The target is the transcriptional repressor SdpR from Pirellulaceae.

Target sequence: MPPTSKSNDIFSAIAEPNRRGLVSLLARLGPMTVGAIVESTELSQPSVSKHLSVLFEVGVVSVDRQGKHRIYKLEAAKLKAVYDWSKSFESLWDHQLARIKTKAESRAFEARKNN

Starting minibinder: QSEEEELEFAKAFIDVFFEEIKDYSEEEKEQFSLAMLNTIAKWLEKASERKNYKMVYDILEYYKDKLSKSNLSPNLKEFAEIGADILRVYYLNQ

Here is the predicted structure of the unmutated complex.
Amino acid sequence: MPPTSKSNDIFSAIAEPNRRGLVSLLARLGPMTVGAIVESTELSQPSVSKHLSVLFEVGVVSVDRQGKHRIYKLEAAKLKAVYDWSKSFESLWDHQLARIKTKAESRAFEARKNN
Amino acid sequence: QSEEEELEFAKAFIDVFFEEIKDYSEEEKEQFSLAMLNTIAKWLEKASERKNYKMVYDILEYYKDKLSKSNLSPNLKEFAEIGADILRVYYLNQ
């Protein structure tokens, strides 16, 4: 069970809207330089750099040097582990998920018959 | 055939999910949205094990489309969409 103060640090880091925006951008566009990120947001370069530093500190992003440029990328495995930790909520909703499954099975079956 | 049926089931599941949560409290929508992302992750894991990356893409795009059209709050939509994008990077860009 991984819920520790470090897990809270990751949750705290992505709770901030601008940092969530940076995560989303990196997920959509892949690895980017700070300059490219700045051009894709309404944030100043100092703000982007500070947010990236926070995300780097908790392991949500990593940085690689390619020549003179620093390339930031999303560490999806780290973030997925946080989402996997939250799947304890799935067991709380087992009955509701089972009901949805039954309705989805019925709906998918009827769609095949009508085609 | 079986994979076509699997995709149609996933789409139907996603449709029913968003229909069912319309009247949930905000807290219930948040918790159940996390449960839904975990359910999606299980489907993606199975598809990825078979190297069916088209199915990974198709499920995620269908989910994101329905999410954008749902009555979830903007903050919850953003959080769920980021979750879906993280899954896409994990299963498609590995």
């Amino acid at each position: 069970m991984p819920p520790t103060s470090k897990s809270n640090d990751i949750f705290s880091a992505i709770a901030e809207p601008n940092r969530r925006g940076l995560v989303s951008l990196l997920a959509r566009l892949g690895p980017m330089t700070v300059g490219a990120i700045v051009e894709s947001t309404e944030l100043s370069q100092p703000s982007v750099s500070k947010h990236l530093s926070v995300l780097f500190e908790v392991g949500v992003v990593s940085v690689d040097r390619q020549g003179k440029h620093r390339i930031y990328k999303l560490e999806a495995a780290k973030l997925k582990a946080v989402y996997d930790w939250s799947k304890s909520f799935e067991s709380l909703w087992d009955h509701q998920l089972a009901r949805i499954k039954t309705k989805a099975e019925s709906r998918a079956f009827e769609a095949r018959k009508n085609n | 055939q079986s994979e076509e049926e699997e995709l149609e089931f996933a789409k139907a599941f996603i449709d029913v999910f968003f229909e069912e949560i319309k009247d949930y409290s905000e807290e219930e929508k948040e918790q159940f949205s996390l449960a839904m992302l975990n359910t999606i992750a299980k489907w993606l894991e199975k598809a990825s094990e078979r190297k069916n990356y088209k199915m990974v893409y198709d499920i995620l795009e269908y989910y994101k489309d329905k999410l954008s059209k749902s009555n979830l709050s903007p903050n919850l939509k953003e959080f769920a969409e980021i979750g879906a994008d993280i899954l896409r990077v994990y299963y498609l860009n590995q």

Nothing here was measured: the structures are predicted, and all binding outcomes are inferred from them.

The first variant puts phenylalanine in place of the binder's Ala12 in helix 1, and isoleucine and glycine in place of Ala35 and Asn38 in helix 2. Ala12 packs against the target's Ala104, while the other two only graze the region around its Glu90. Predicted affinity increases, and this becomes the current lead. Phe12 spreads across the target's Ala104, Arg107, Ala108 and Ala111, and Ile35 meets its Phe89, Trp93 and Leu97. Burying more nonpolar surface probably helps, though the mutations share the credit.

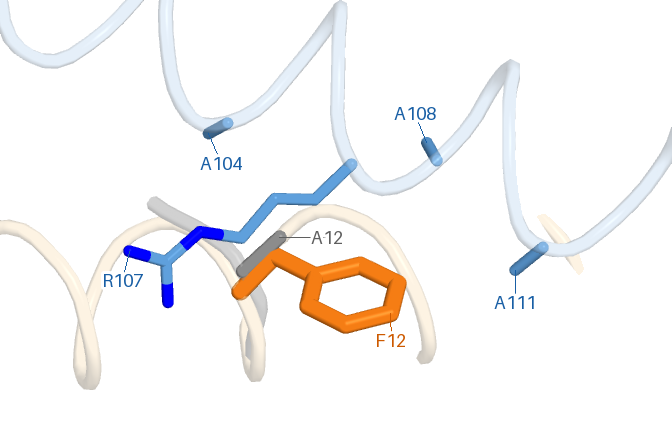
Phenylalanine in place of Ala12 beside Ala104, Arg107, Ala108 and Ala111, with the old side chain gray, the new one orange and target residues blue. Here and below, any dashes link polar atoms that lie close in one sampled model; the description keeps to bonds found in a majority of the models.

Next, isoleucine goes in place of the binder's Glu20 and alanine in place of Glu28. Glu20 forms salt bridges with the target's Arg99 and Lys103, and Glu28 lies against its Trp93. The pair is predicted to be severely damaging and is dropped. The model cannot place this binder reliably, so its contacts are unknown. Removing an acid from between two basic side chains is a plausible cause.

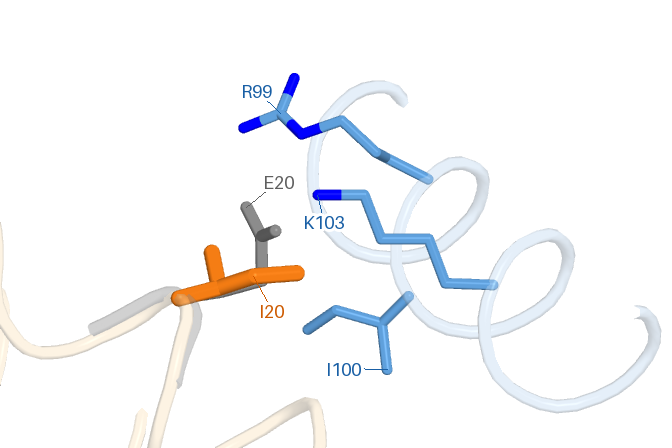
Isoleucine in place of Glu20, overlaid on the earlier design's pose, with the target's Arg99, Ile100 and Lys103.

Another variant has tryptophan in place of the binder's Val16, which touches the target's Ile100, Lys103 and Arg107, and methionine in place of Ile86, which rests on the target's Leu79 from helix 4. It is predicted to bind far worse, so the current lead stands. No trustworthy complex emerges. Either the bulky ring or the longer methionine may overfill a close-fitting site.

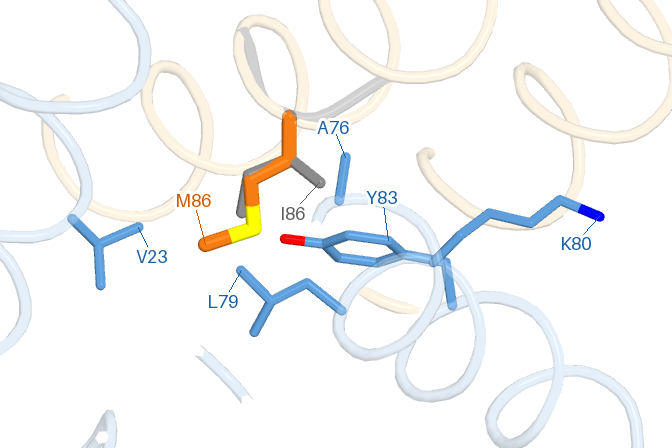
Methionine in place of Ile86, overlaid on the earlier design's pose, with the target's Val23, Ala76, Leu79, Lys80 and Tyr83.

In binder helix 4, alanine goes in place of Gly83 and serine in place of Asp85. The originals only brush the target's Tyr83 and Ala27, respectively. By the model, binding becomes much less likely, and neither mutation is kept. The new residues make no lasting target contact, and the binder's Leu34 and Thr39 lose interactions over in helix 2. The added methyl group might disturb how the helices sit together, but the cause is uncertain.

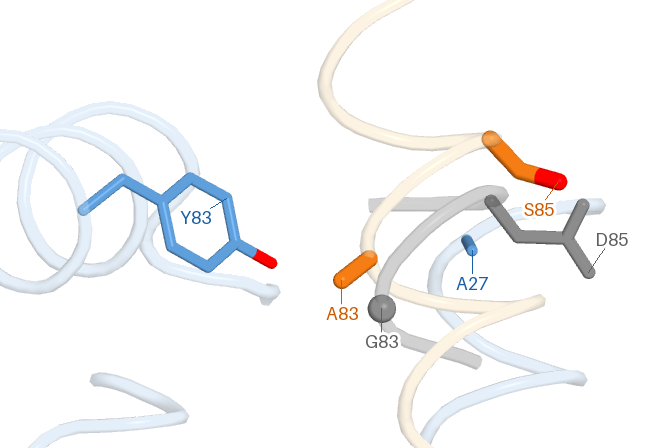
Alanine and serine in place of Gly83 and Asp85, with the target's Ala27 and Tyr83.

Alanine in place of the binder's Val16 comes with threonine in place of Ile82. Val16 lies on the target's Ile100, Lys103 and Arg107, and Ile82 on its Arg20 and Ser24. The combination is predicted to be advantageous and becomes the current lead. Ala16 still touches the target's Ile100 and Lys103, Thr82 meets its Val23, and the binder's Phe17 and Phe79 pick up contacts. Smaller side chains may let their aromatic neighbours settle against the target.

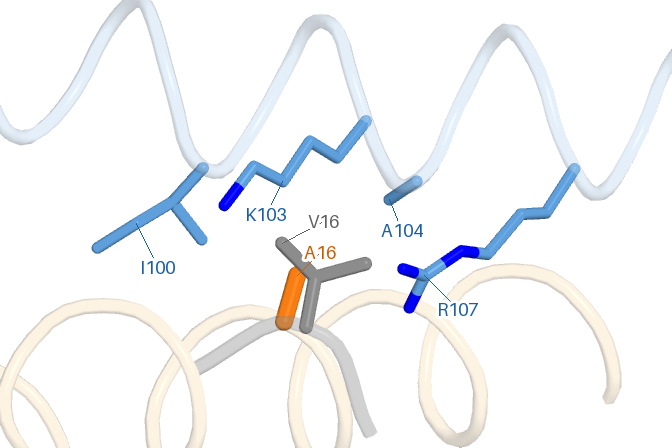
Alanine in place of Val16, with the target's Ile100, Lys103, Ala104 and Arg107.

Binder helix 2 then takes leucine in place of Phe32 and valine in place of Ile35. Both originals contact the target's Trp93 and Leu97, with Phe32 also reaching its Gln96 and Ile35 its Glu90. Predicted affinity hardly moves, and the current lead stays. Leu32 retains only the target's Trp93, while Val35 touches its Phe89, Glu90 and Leu97. This greasy patch seems to accept several nonpolar shapes.

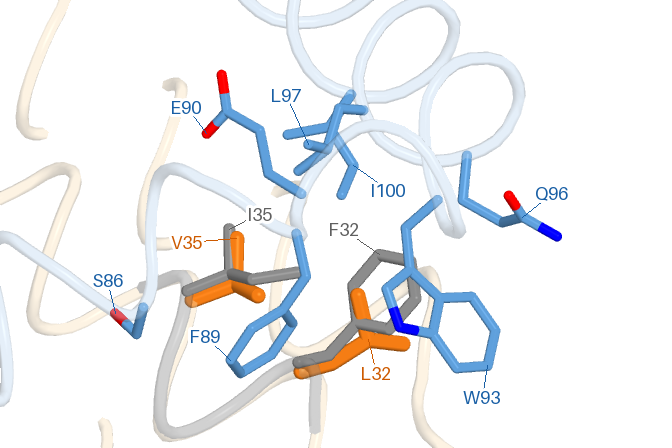
Leucine and valine in place of Phe32 and Ile35, with target residues including Phe89, Trp93 and Leu97.

Leucine in place of the binder's Ile35 is paired with lysine in place of Glu45. Ile35 sits on the target's Glu90, Trp93 and Leu97, and Glu45 just reaches its Lys80. Predicted affinity decreases sharply, and the variant is discarded. Leu35 still packs, against the target's Phe89, Glu90 and Trp93, whereas Lys45 finds no stable partner. A positive charge near the target's Lys80 may be the larger problem, although the binder's Phe32 also loses a contact.

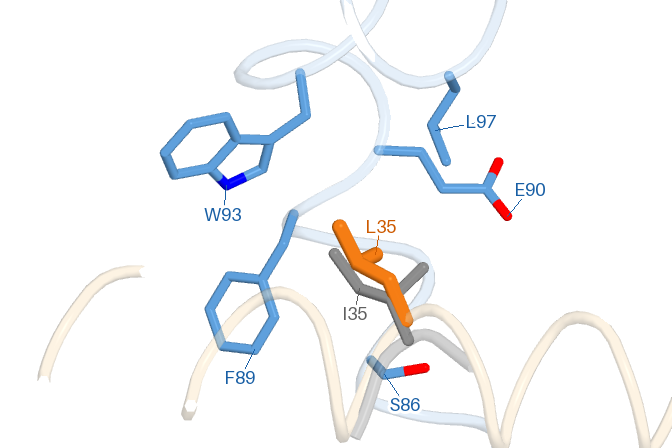
Leucine in place of Ile35, with the target's Ser86, Phe89, Glu90, Trp93 and Leu97.

The next variant has isoleucine in place of the binder's Ala16, tryptophan in place of Leu37 and glutamate in place of Thr39. Ala16 touches the target's Ile100 and Lys103, Leu37 packs against its Tyr83, and Thr39 hydrogen-bonds to its Lys87. Together they are predicted to be very damaging, and none is retained. Ile16 and Trp37 touch more of the target, but the binder's Phe17 and Phe32 lose contacts, and Glu39 lands near the target's Glu90. Crowding and charge repulsion could both contribute.

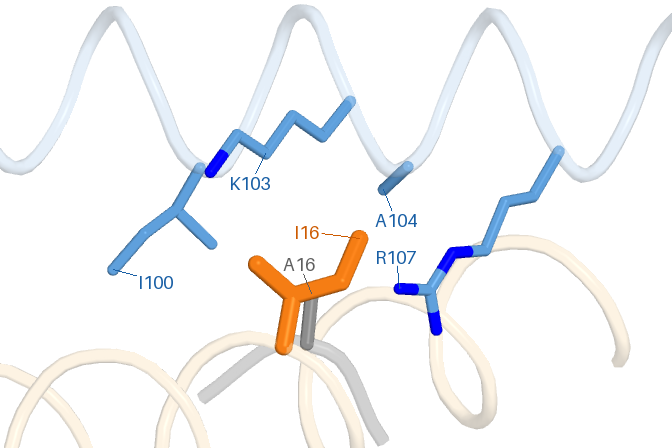
Isoleucine in place of Ala16, with the target's Ile100, Lys103, Ala104 and Arg107.

Methionine goes in place of the binder's Phe32, which covers the target's Trp93, Gln96 and Leu97, and lysine in place of Arg88, which hydrogen-bonds to the backbone of the target's Ala27. The mutations are predicted to be tolerated, without displacing the current lead. Met32 keeps only the target's Trp93, and Lys88 loses the hydrogen bond. The binder's Tyr24 and Gln31 now meet that same tryptophan, perhaps compensating.

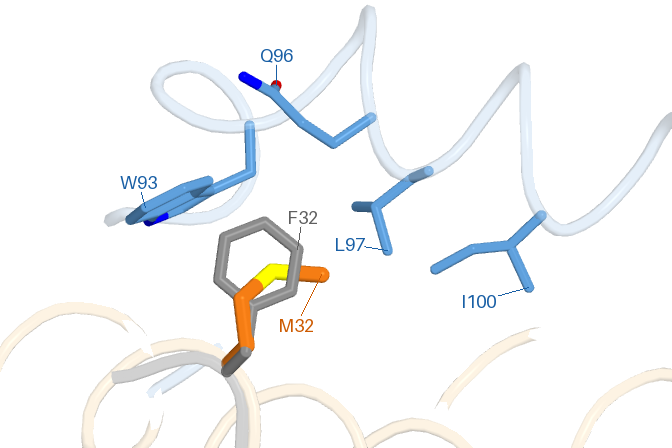
Methionine in place of Phe32, with the target's Trp93, Gln96, Leu97 and Ile100.

Leucine in place of the binder's Glu28 accompanies tryptophan in place of Leu37. The original residues lean on the target's Trp93 and Tyr83, respectively. This variant is predicted to bind worse and is set aside. Leu28 preserves its contact, and Trp37 reaches the target's Val82 as well as Tyr83, but the binder's Leu34 and Ile86 both come off that tyrosine. The large ring may displace useful packing around it.

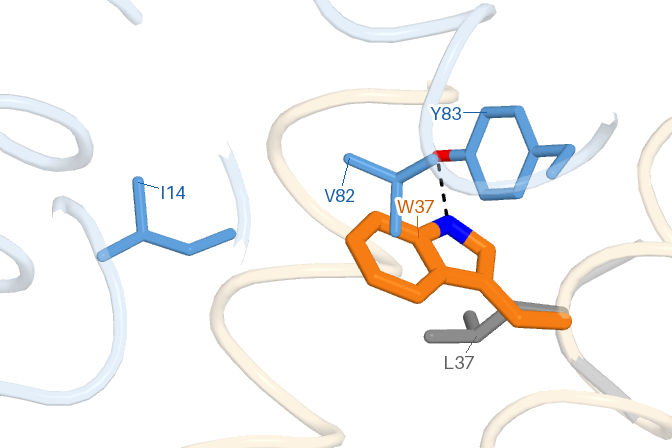
Tryptophan in place of Leu37, with the target's Ile14, Val82 and Tyr83.

Serine then goes in place of the binder's Ala41 and valine in place of Ile86. Ala41 skims the target's Lys80 and Asp84, while Ile86 nestles among its Val23, Ala76, Leu79 and Tyr83. By the model, the variant is more likely to bind, and it becomes the current lead. Ser41 hydrogen-bonds to the target's Asp84, and Val86 holds every earlier partner except Val23. The new polar bond, a more comfortable fit or both could account for the gain.

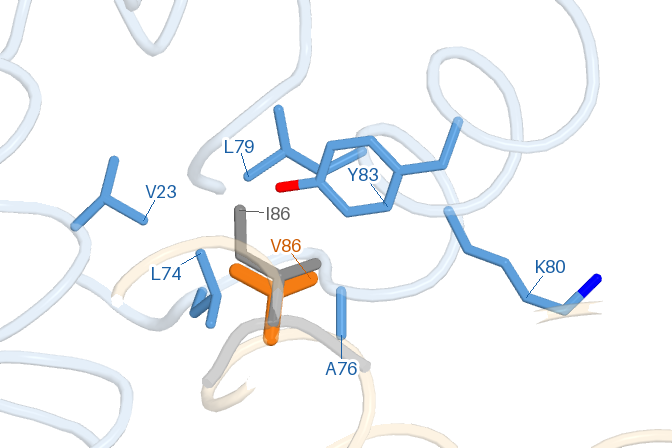
Valine in place of Ile86, with target residues including Val23, Ala76, Leu79 and Tyr83.

In binder helix 2, phenylalanine goes in place of Glu30, which has no consistent target contact, and arginine in place of Thr39, which hydrogen-bonds to the target's Lys87. Predicted affinity increases, and both carry forward in the current lead. Phe30 meets the target's Phe11, and Arg39 forms a salt bridge with its Glu90. Pairing ring with ring and base with acid is the likely benefit.

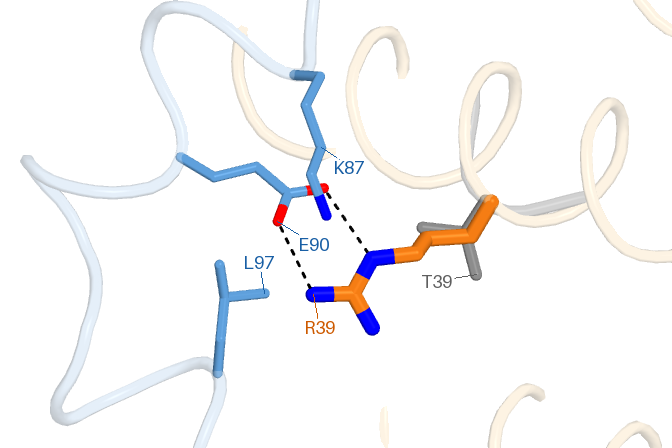
Arginine in place of Thr39, with the target's Lys87, Glu90 and Leu97.

Glutamate in place of the binder's Arg39 comes with tyrosine in place of Phe79. Arg39 pairs with the target's Glu90, and Phe79 packs against its Ile14 and Arg20. The result is predicted to bind much worse and is not kept. Tyr79 maintains both contacts, but Glu39 sets one negative charge beside another. Repulsion is the likelier explanation, since the earlier variant with Glu39 also fared poorly, though a cost from the tyrosine hydroxyl cannot be excluded.

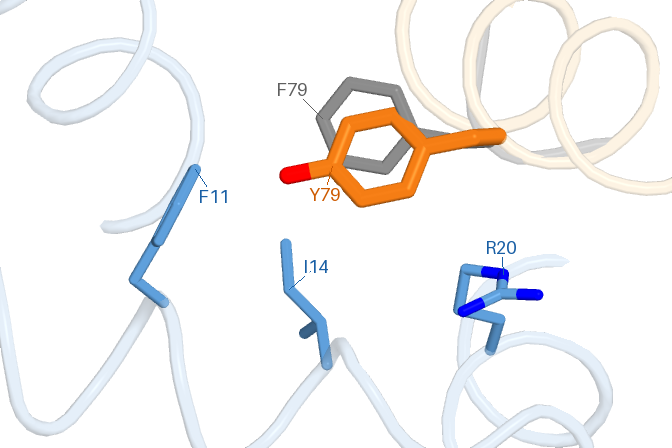
Tyrosine in place of Phe79, with the target's Phe11, Ile14 and Arg20.

Binder helix 4 receives serine in place of Glu78, a salt-bridge partner of the target's Arg20, and alanine in place of Val89, which contacts the target's Ala27, Leu74 and Ala76. This variant is predicted to bind better and takes over as the current lead. Ser78 hydrogen-bonds to the target's Arg20, and Ala89 touches only its Ala27. The binder's Thr82 and Asn93 gain interactions while its Arg88 loses one, suggesting that smaller residues let the helix reseat.

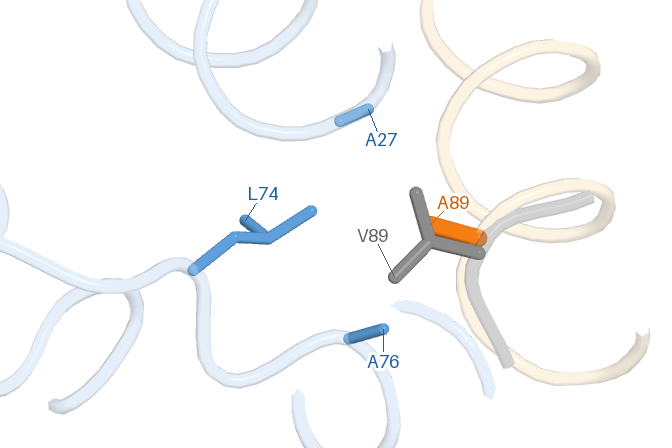
Alanine in place of Val89, with the target's Ala27, Leu74 and Ala76.

Isoleucine goes in place of the binder's Phe9, and phenylalanine in place of Tyr24 in the loop after helix 1. Phe9 rests on the target's Ala104 and Glu105, while Tyr24 scarcely reaches its Gln96 and Arg99. Predicted affinity is essentially unchanged, so the current lead remains. Both new side chains make only glancing contact, which suggests that these peripheral positions contribute little here.

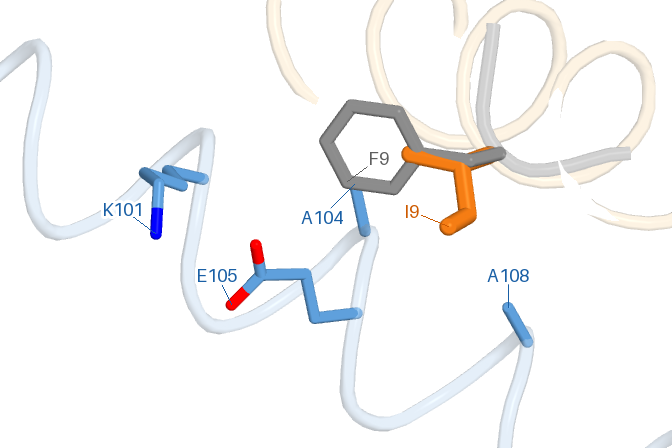
Isoleucine in place of Phe9, with the target's Lys101, Ala104, Glu105 and Ala108.

Another variant puts arginine in place of the binder's Glu5, glycine in place of Val86 and histidine in place of Tyr91. Glu5 touches the target's Arg112, Val86 its Ala76, Leu79 and Tyr83, and Tyr91 its Lys80. Predicted affinity decreases, and all are dropped. Arg5 sits beside a like charge, while Gly86 and His91 keep only faint contact. Lost packing in helix 4 is a likely cause, and glycine can also destabilize a helix.

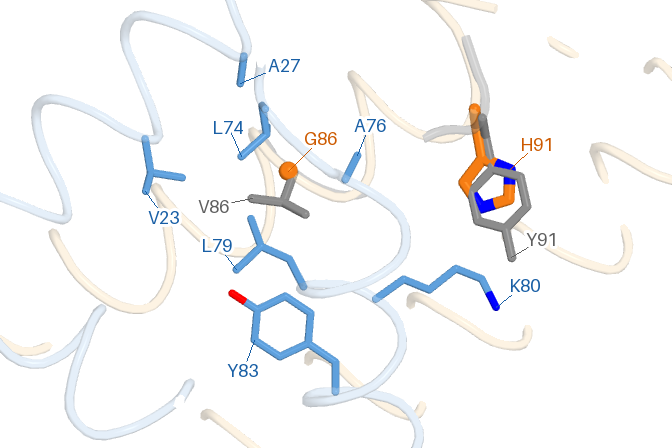
Glycine and histidine in place of Val86 and Tyr91, with target residues including Ala76, Leu79, Lys80 and Tyr83.

Valine in place of the binder's Phe17 is combined with aspartate in place of Asn75. Phe17 packs against the target's Ile100, and Asn75 hydrogen-bonds to its Arg20. The model finds binding about equally likely, and the current lead holds. Val17 still reaches the target's Ile100, and Asp75 forms a salt bridge with its Arg20. At an exposed site, a charge pair may offer little over a hydrogen bond.

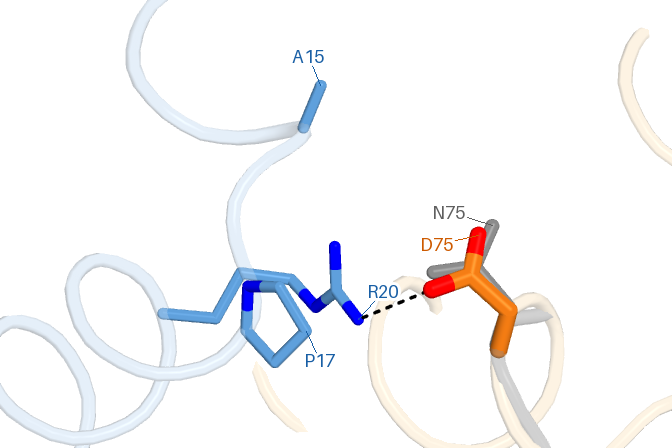
Aspartate in place of Asn75, with the target's Ala15, Pro17 and Arg20.

Arginine in place of the binder's Glu5 now joins leucine in place of Ile35. Glu5 lies against the target's Arg112, and Ile35 against its Phe89 and Glu90. The pair is predicted to be tolerated, but is not carried forward. Arg5 still touches the target's Arg112 despite their shared charge, and Leu35 adds contacts with its Ser86 and Trp93. This suggests that the earlier losses involving these mutations owed more to the accompanying ones, although the lead has changed since.

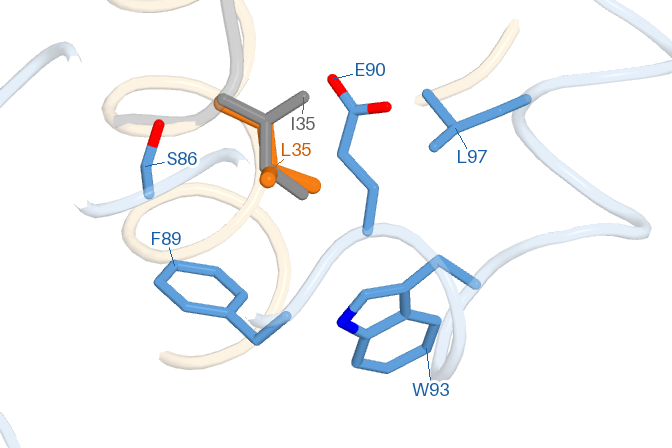
Leucine in place of Ile35, with the target's Ser86, Phe89, Glu90, Trp93 and Leu97.

The best design overall is the lead that gained Ser78 and Ala89. It also carries Phe12, Ala16, Phe30, Ile35, Gly38, Arg39, Ser41, Thr82 and Val86, and is predicted to bind far better than the starting design, with a confidently modelled interface.

Final sequence: QSEEEELEFAKFFIDAFFEEIKDYSEEEKFQFSLIMLGRISKWLEKASERKNYKMVYDILEYYKDKLSKSNLSPNLKSFAETGADVLRAYYLNQ

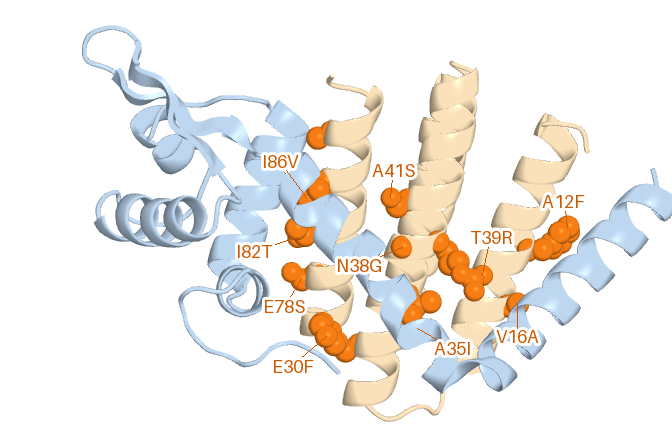
The whole final complex, with the target pale blue, the binder pale orange and side chains that differ from the start as orange spheres.

The predictions favor nonpolar coverage of the target with carefully limited bulk, though the preferences come from mutations tested in combination. Along the target's Ile100 to Ala111, they favor aromatic residues at binder positions 12 and 13, a small one at 16 and an acid at 20, facing the target's Arg99. In helix 2, they favor phenylalanine at 30 against the target's Phe11, and nonpolar residues at 32, 34 and 35 around its Phe89, Trp93 and Leu97. Arginine at 39 and serine at 41 complement the target's Glu90 and Asp84. Helix 4 does best with valine at 86 against the target's Leu79 and Tyr83, tyrosines at 90 and 91 on its Lys80, small polar residues at 78 and 82 near its Arg20, and alanine at 89.

On the binder, the predictions argue against bulk at 16, tryptophan at 37, an acid at 39, lysine at 45, and methionine or glycine at 86. Variants that replace its Glu20, Glu28, Gly83 or Asp85 are also predicted to bind worse, so those residues are safest left alone.